Designing a nanobody against a Mycolicibacterium DUF732 domain-containing protein

The target is a DUF732 domain-containing protein from Mycolicibacterium, possibly just one domain of it: MAALLVGAGGVVAAAPANAGKDDDEFIELLDIEGVPYANETEVIRAGKQYCLDRSRPNANMGQVNNDVMTKMEWSISELQDFARSAMRTLC

The starting binder is a nanobody, numbered sequentially along its chain: QVQLQESGGGLVQAGGSLRLSCAVSGITVSDAYTYWYRQAPGKQRELVAIIKDDGITRYADSAKGRFTISRDNTKNTVYLQMDNLKPEDTAVYYCNAYIDGNDYWGQGTQVTVSS

Here is the predicted structure of the unmutated complex.
């Protein structure tokens, strides 16, 4: 997987793997799936928080999912697309 | 052991067509979400198309109307038909499968579109 990553910054941008690229790929997935969001910073923060909440011992995923849907005003389908995208890229 | 192998790349003139294949072993392709990505030199990897486990397809704006993702379950293979190719489509194309929380990647196939 990682063997073929070529960043926009070339040699100078040889930073730790995938930090900014993970965010960009997350947004790319949301865009292709049609998940609405007010701005990229907000939805990236939501995705990272989702990963943290999901990782807690004994996480109540029903409550985590309901909180995200309420805050972002998403349907269950939009939440599912968001969650899968976060798990693939941010988590 | 899961393996993805891309093939079908090559050199083609602008306006031409190519069909990429992603042969999958170790998992059943109809149980996975399968993606085509591409990466040109000096650019970030970009998503081109998705085929979901239920067969629904999605496309990036750059691919809509020109590219078609499809799947042949009997051959455990996913395809990307690329029509009306442009020099901007020049890149290494990768297939990726997501199943059960795991990502699997092929090694890529080069597509070069000359003017």
């Amino acid at each position: 997987m990682a063997a073929l990553l070529v960043g926009a910054g070339g040699v100078v941008a040889a930073a730790p793997a995938n930090a900014g690229k993970d965010d960009d790929e997350f947004i790319e997935l949301l865009d292709i799936e049609g998940v609405p969001y007010a701005n990229e910073t907000e939805v990236i923060r939501a995705g990272k928080q989702y990963c943290l909440d999901r990782s807690r011992p004994n996480a109540n995923m029903g409550q985590v999912n309901n909180d995200v849907m309420t805050k972002m005003e998403w349907s269950i389908s939009e939440l599912q697309d968001f969650a899968r995208s976060a798990m693939r890229t941010l988590c | 052991q899961v393996q993805l192998q891309e093939s079908g790349g090559g050199l083609v003139q602008a306006g031409g067509s190519l069909r990429l294949s992603c042969a999958v072993s170790g998992i059943t392709v109809s149980d996975a979400y399968t993606y085509w990505y591409r990466q040109a030199p000096g650019k970030q990897r970009e998503l081109v198309a998705i085929i979901k486990d239920d067969g629904i397809t999605r496309y990036a704006d750059s691919a809509k109307g020109r590219f078609t993702i499809s799947r042949d379950n009997t051959k455990n293979t996913v395809y990307l038909q690329m029509d009306n190719l442009k020099p901007e489509d020049t890149a290494v194309y990768y297939c990726n499968a997501y199943i059960d929380g795991n990502d699997y990647w092929g090694q890529g196939t080069q597509v070069t579109v000359s003017s």

Every structure and every effect on binding described here comes from computation, not from experiment.

Round 1 puts arginine in place of the binder's Lys52, a CDR2 residue that forms a salt bridge with the target's Glu33 and lies near the like charge of its Arg84. With this substitution, the binder is predicted to end up binding about as well as before. Arginine keeps both the bridge and the unfavorable neighbor, which probably explains why so little changes. The starting design remains the incumbent, the best design so far and the one on which the next substitution is made.

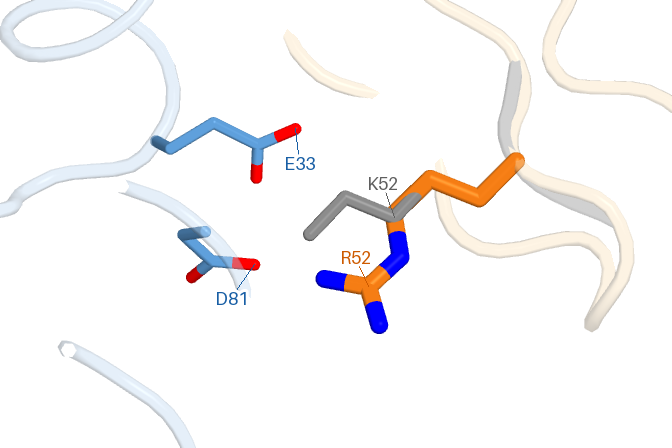
Arginine (orange) in place of Lys52 (gray) beside the target's Glu33 and Asp81 (blue), with the old binder laid onto the new pose. In every panel, a dashed line is a polar contact in that particular model; a bond that most other predictions lack is treated as absent in the text.

Round 2 tries glutamine in place of Tyr98, in CDR3, where the ring rests against the target's Arg88. Against the incumbent, predicted binding is far weaker. The variant cannot be placed on the target with confidence, so it has no new contacts to read. An aromatic face suits the flat, charged end of an arginine, and a flexible amide is presumably a poor stand-in. Tyr98 stays.

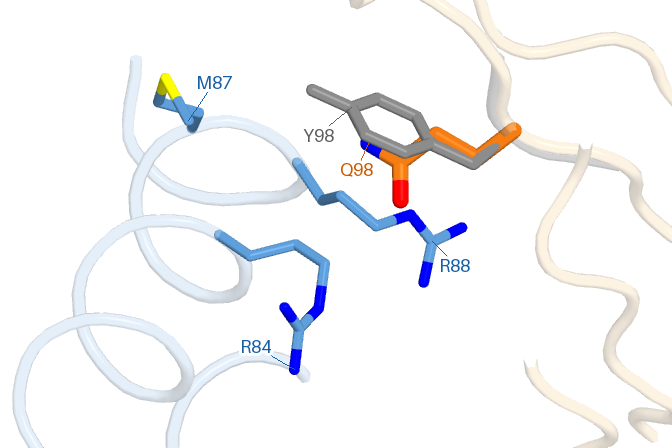
Glutamine in place of Tyr98 near the target's Arg84, Met87 and Arg88, with the variant laid onto the earlier pose.

Round 3 combines leucine in place of Ile50 with tryptophan in place of Tyr98. The CDR2 isoleucine lies against the target's Ile32 and Glu33, and the tyrosine against its Arg88. With both present, the binder's grip is expected to stay about the same. Leu50 only grazes Glu33, while Trp98 spreads across Arg84, Met87 and Arg88. A loss at one site may offset a gain at the other, or both changes may be neutral. Neither is carried forward.

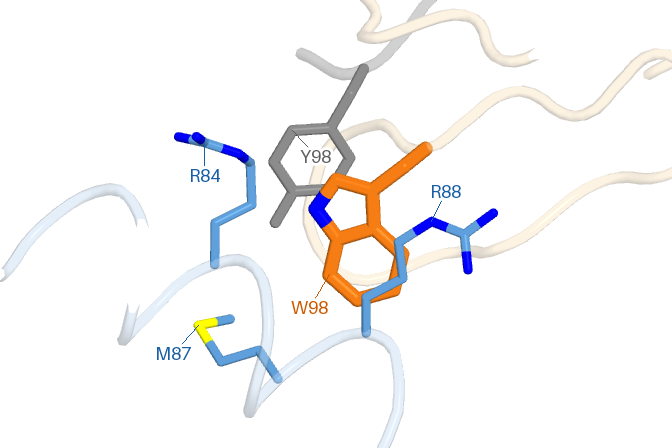
Tryptophan in place of Tyr98, with the target's Arg84, Met87 and Arg88.

Round 4 places glutamine at the position of Arg58, a CDR2 residue that leans on the target's Ile32. The prediction ranks this variant far below the incumbent, and no reliable pose emerges. One modest packing contact hardly explains so large a drop. Arginine's reach, or its positive charge near an acidic stretch of the target, may matter more than that contact suggests. Arg58 is retained.

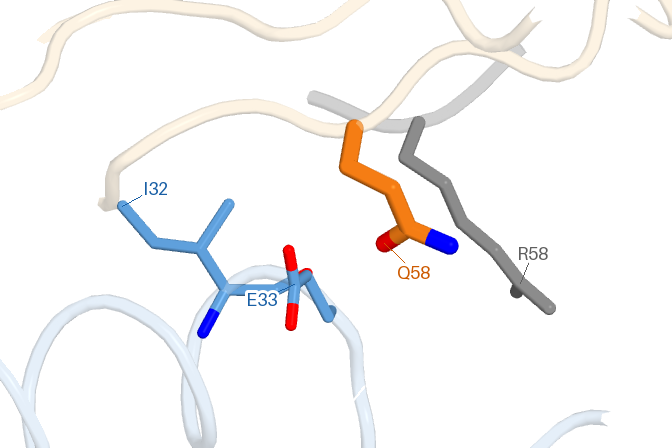
Glutamine in place of Arg58, with the target's Ile32 and Glu33.

Round 5 returns to the binder's ring against target Arg88, with arginine in place of Tyr98. This is predicted to make the nanobody bind far worse, and its position on the target becomes uncertain. The substitution removes the aromatic face and would bring a positive charge toward Arg84 and Arg88. Since neutral glutamine also fares badly, loss of the ring is the simpler shared explanation. The incumbent stands.

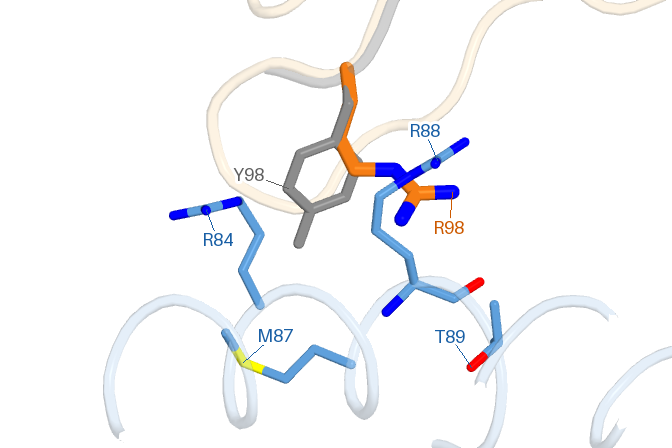
Arginine in place of Tyr98 near the target's Arg84, Met87, Arg88 and Thr89, with the variant laid onto the earlier pose.

Round 6 introduces tryptophan in place of Tyr35, a CDR1 residue touching the target's Leu29 and Arg88. Modelled binding trails that of the incumbent by a wide margin, with no dependable arrangement of the complex. Tryptophan is still aromatic, but it is bulkier and lacks the hydroxyl, so it may not fit a space that suits tyrosine. The substitution is dropped.

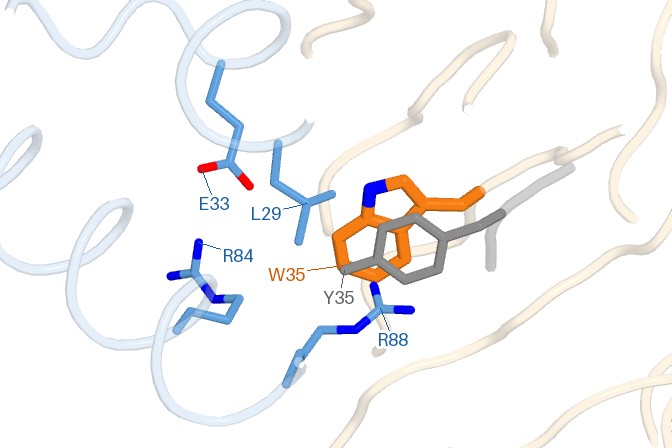
Tryptophan in place of Tyr35, with the target's Leu29, Glu33, Arg84 and Arg88.

Round 7 puts arginine in place of Asn96, which hydrogen-bonds from CDR3 to the target's Arg88. The binder ends up with far worse predicted binding and no settled pose. Asparagine's oxygen can accept a hydrogen bond from Arg88, whereas an arginine side chain offers only donors, along with extra length and a like charge. That mismatch is the likely cause, and Asn96 is kept.

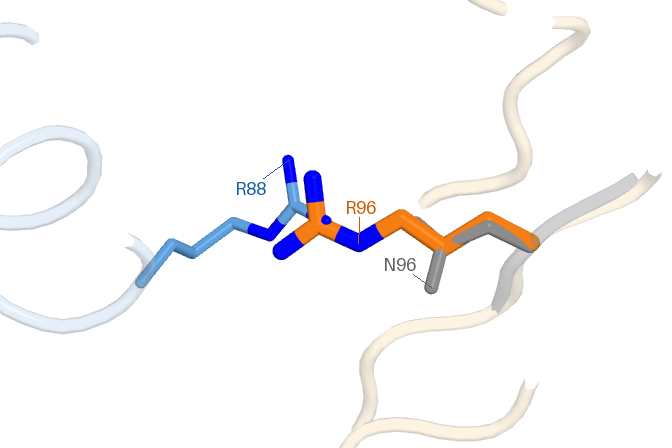
Arginine in place of Asn96 near the target's Arg88, with the variant laid onto the earlier pose.

Round 8 tests leucine in place of Lys52, the residue paired with the target's Glu33 and close to its Arg84. Compared with the incumbent, computed binding is far weaker, and the docking is uncertain. Leucine would remove the repulsion from Arg84, but it also gives up the salt bridge. Given that arginine is tolerated here, a positive charge appears to be worth more than the repulsion costs. Lys52 stays.

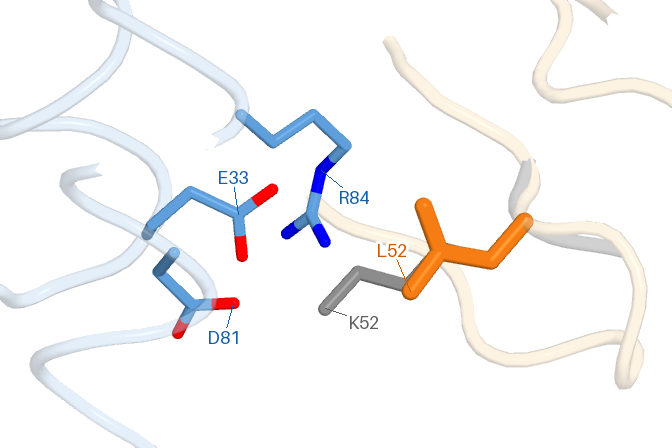
Leucine in place of Lys52 near the target's Glu33, Asp81 and Arg84, with the variant laid onto the earlier pose.

Round 9 brings histidine in place of Tyr33, a CDR1 residue that both touches and hydrogen-bonds to the target's Arg84. With histidine present, the binder's hold is predicted to tighten greatly. His33 still lies against Arg84, but the pose shifts and the binder's Tyr35 takes over the hydrogen bond. Lys52 now pairs with the target's Asp81. In this setting the smaller ring may let the nanobody settle into a better position, so the gain need not come from histidine's own contacts. This variant becomes the incumbent.

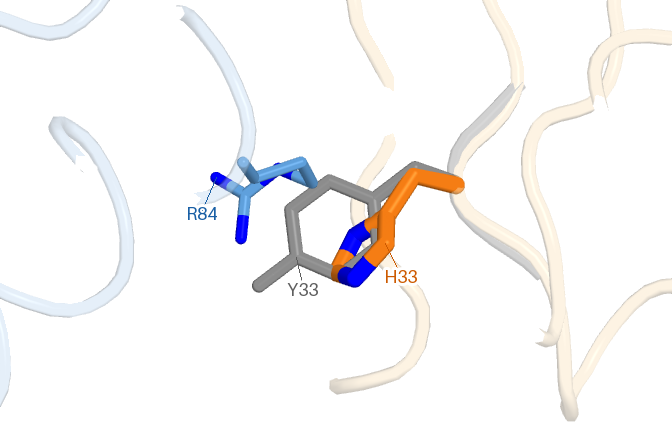
Histidine in place of Tyr33 beside the target's Arg84, with the old binder laid onto the new pose.

Round 10 tries tyrosine in place of Arg58, which now rests on the target's Ile32 and Glu33. The calculation places the variant far below the incumbent and finds no trustworthy pose. A large ring seems no better a replacement than glutamine, which points to a need for arginine's charge or its long, flexible hydrogen-bond donor. The substitution is discarded.

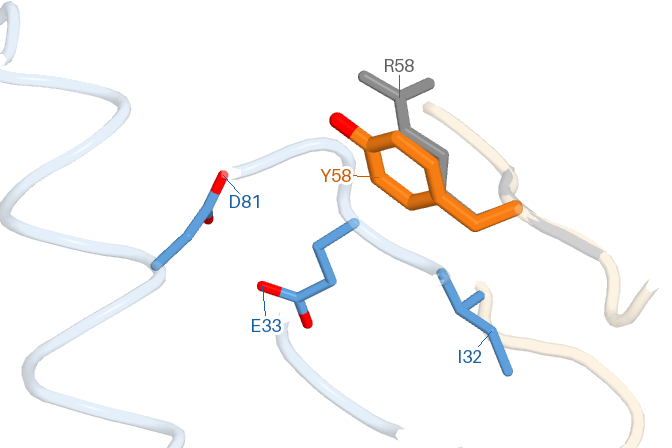
Tyrosine in place of Arg58 near the target's Ile32, Glu33 and Asp81, with the variant laid onto the earlier pose.

Round 11 pairs leucine in place of Lys52 with tryptophan in place of Tyr98. The lysine bridges to the target's Asp81 near Arg84, and the tyrosine covers Arg84 and Arg88. Together the substitutions are predicted to make binding far worse, leaving the pose unresolved. Leucine is the likelier culprit, because it is damaging alone in round 8, although this pair cannot separate the two effects. Neither is kept.

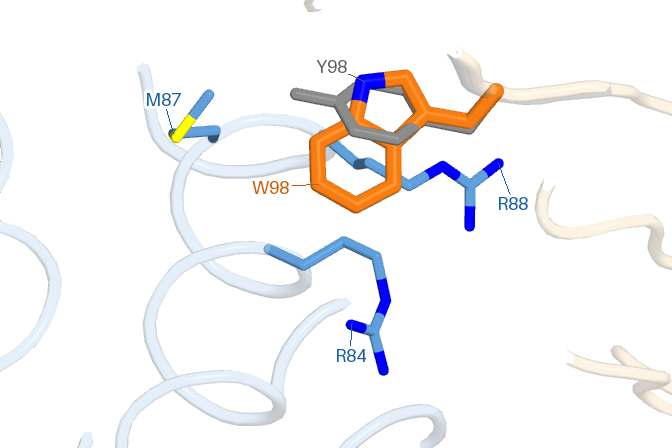
Tryptophan in place of Tyr98 near the target's Arg84, Met87 and Arg88, with the variant laid onto the earlier pose.

Round 12 puts isoleucine in place of Thr34, a CDR1 residue with no steady contact with the target. Predicted binding surpasses that of the incumbent. Ile34 makes no steady contact either, but the pose moves. The binder's His33 gains a hydrogen bond to the target's Asp81, Tyr35 gains one to Glu33, and Lys52 gains one to the backbone of Glu33. In exchange, Tyr35 leaves Arg84 and Arg88, and Ile50 leaves Glu33. This position usually points into a nanobody's core, so a more hydrophobic side chain may reposition its neighbors from within. Ile34 joins His33 in the new incumbent.

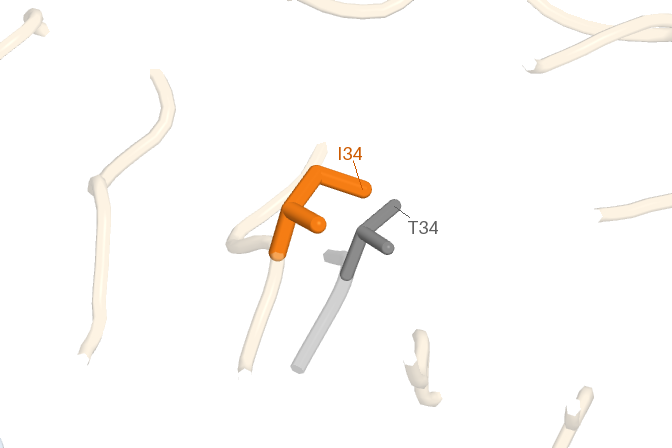
Isoleucine in place of Thr34, with no target residue close enough to be drawn.

Round 13 revisits glutamine in place of Arg58. In the current pose, the arginine hydrogen-bonds to the backbone of the target's Asp31 and Ile32 and lies along Ile32, Glu33 and Gly34. The binder again ends up far worse in predicted binding. Gln58 touches Ile32 and Glu33 and bonds to the backbone of Glu33, but the links to the Asp31 and Ile32 backbone are gone. The pose shifts, the three hydrogen bonds gained in round 12 disappear, and Lys52 again approaches Arg84. Renewed packing of Tyr35 on Arg88 and Ile50 on Glu33 evidently does not compensate. Arginine probably anchors the binder on the backbone oxygens at the end of this target helix, and it stays.

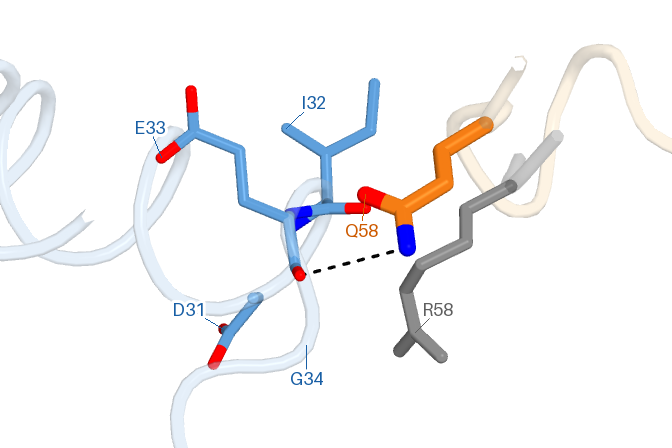
Glutamine in place of Arg58, with the target's Asp31, Ile32, Glu33 and Gly34.

Round 14 combines valine in place of Ile50 with valine in place of Ile99. The first isoleucine sits against the target's Ile32, while the second, in CDR3, has no steady target contact. Set against the incumbent, the pair gives stronger predicted binding. Val50 still sits against Ile32 and Val99 still makes no steady contact, so the contacts do not explain the gain, and neither substitution can be credited alone. Both are carried forward.

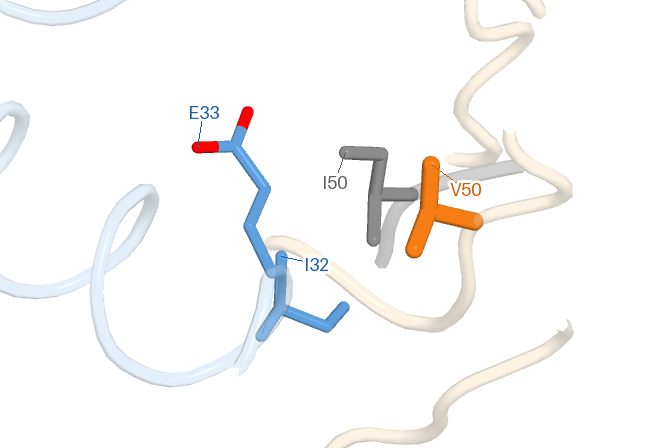
Valine in place of Ile50, with the target's Ile32 and Glu33.

Round 15 tries serine in place of Thr28, a CDR1 residue that does not consistently touch the target. With serine present, the modelled hold is essentially unchanged. The pose shifts, but Ser28 also stays out of steady contact. Exchanging small hydroxyl side chains outside the interface plausibly matters little, and the incumbent keeps Thr28.

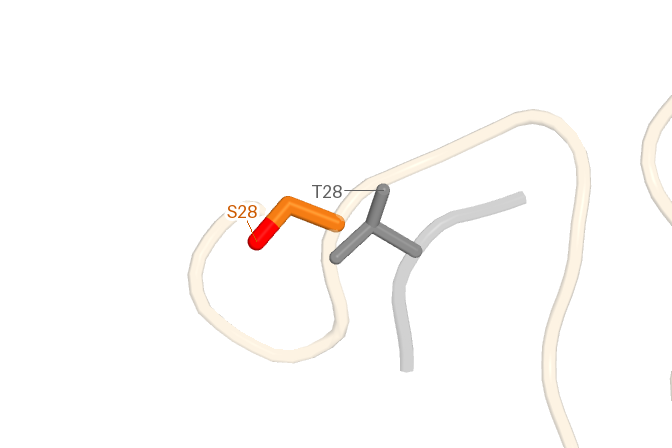
Serine in place of Thr28, with no target residue close enough to be drawn.

Round 16 restores tyrosine in place of His33, which now hydrogen-bonds to the target's Asp81 and Arg84 and lies against Arg84. The prediction puts this variant level with the incumbent. Tyr33 bonds to Asp81 and touches Glu33, Asp81 and Arg84. Histidine's large advantage in round 9 therefore seems to depend on context: with Ile34, Val50 and Val99 present, either polar ring serves. His33 is retained.

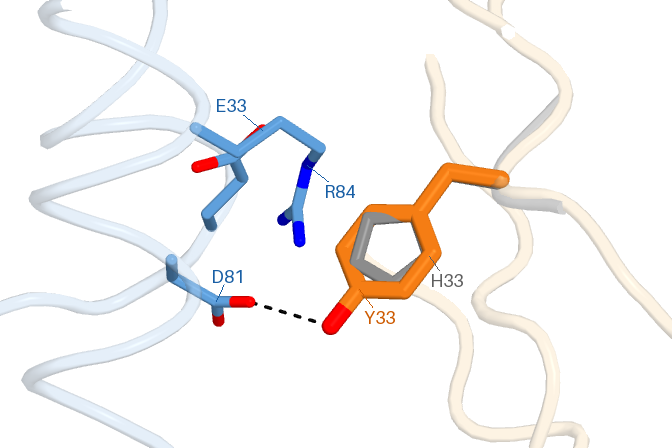
Tyrosine in place of His33 beside the target's Glu33, Asp81 and Arg84, with the old binder laid onto the new pose.

Round 17 puts glycine in place of Asp100, a CDR3 residue without a steady target contact. The nanobody is predicted to bind about the same. Gly100 makes no steady contact either, and the binder's Tyr35 picks up some packing against the target's Glu33. The aspartate side chain seems to contribute little, and the incumbent is unchanged.

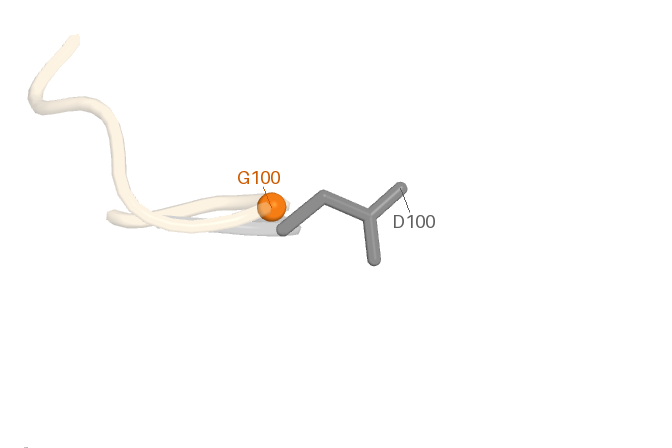
Glycine in place of Asp100, with no target residue close enough to be drawn.

The best design overall comes from round 14 and carries His33, Ile34, Val50 and Val99. It is predicted to bind far better than the start, with a confidently modelled interface. Its sequence is: QVQLQESGGGLVQAGGSLRLSCAVSGITVSDAHIYWYRQAPGKQRELVAVIKDDGITRYADSAKGRFTISRDNTKNTVYLQMDNLKPEDTAVYYCNAYVDGNDYWGQGTQVTVSS

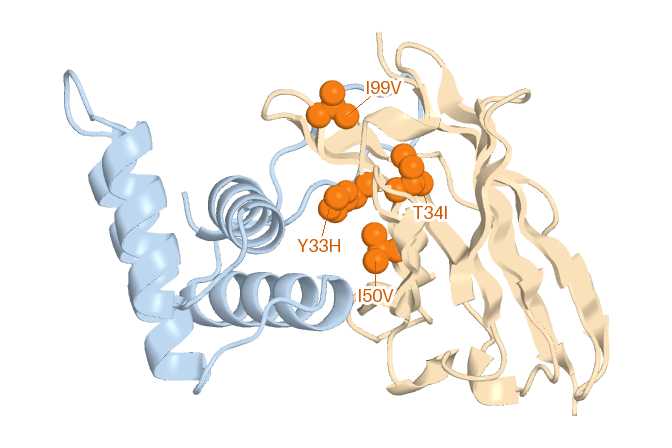
The whole final complex, with the target in pale blue, the binder in pale orange and the side chains that differ from the start as orange spheres.

The predictions favor a binder that treats the two sides of this largely helical site differently. On the side running from the target's Glu25 to Gly34, they favor arginine at binder position 58, reaching the backbone of Asp31 and Ile32. They favor a positive side chain at 52, which in the best design spans the target's Glu33 and Asp81. Tyrosine suits position 35, against target Leu29 and Glu33, and a compact hydrophobic residue suits 50, against Ile32. The binder's framework adds Arg45, paired with target Glu25, and Leu47, against Glu28, Leu29 and Ile32, though neither is varied here.

Around the target's Arg84 and Arg88, the predictions favor rings and hydrogen-bond acceptors: histidine or tyrosine at binder position 33, an aromatic residue at 98 and asparagine at 96. The binder's Asp103 bridges to Arg88 and its Tyr104 touches target Val12, both untested. Behind the interface, isoleucine is preferred to threonine at binder position 34. The changes to avoid are arginine at 96 or 98, glutamine at 98, tryptophan at 35, and loss of the basic residue at either 52 or 58.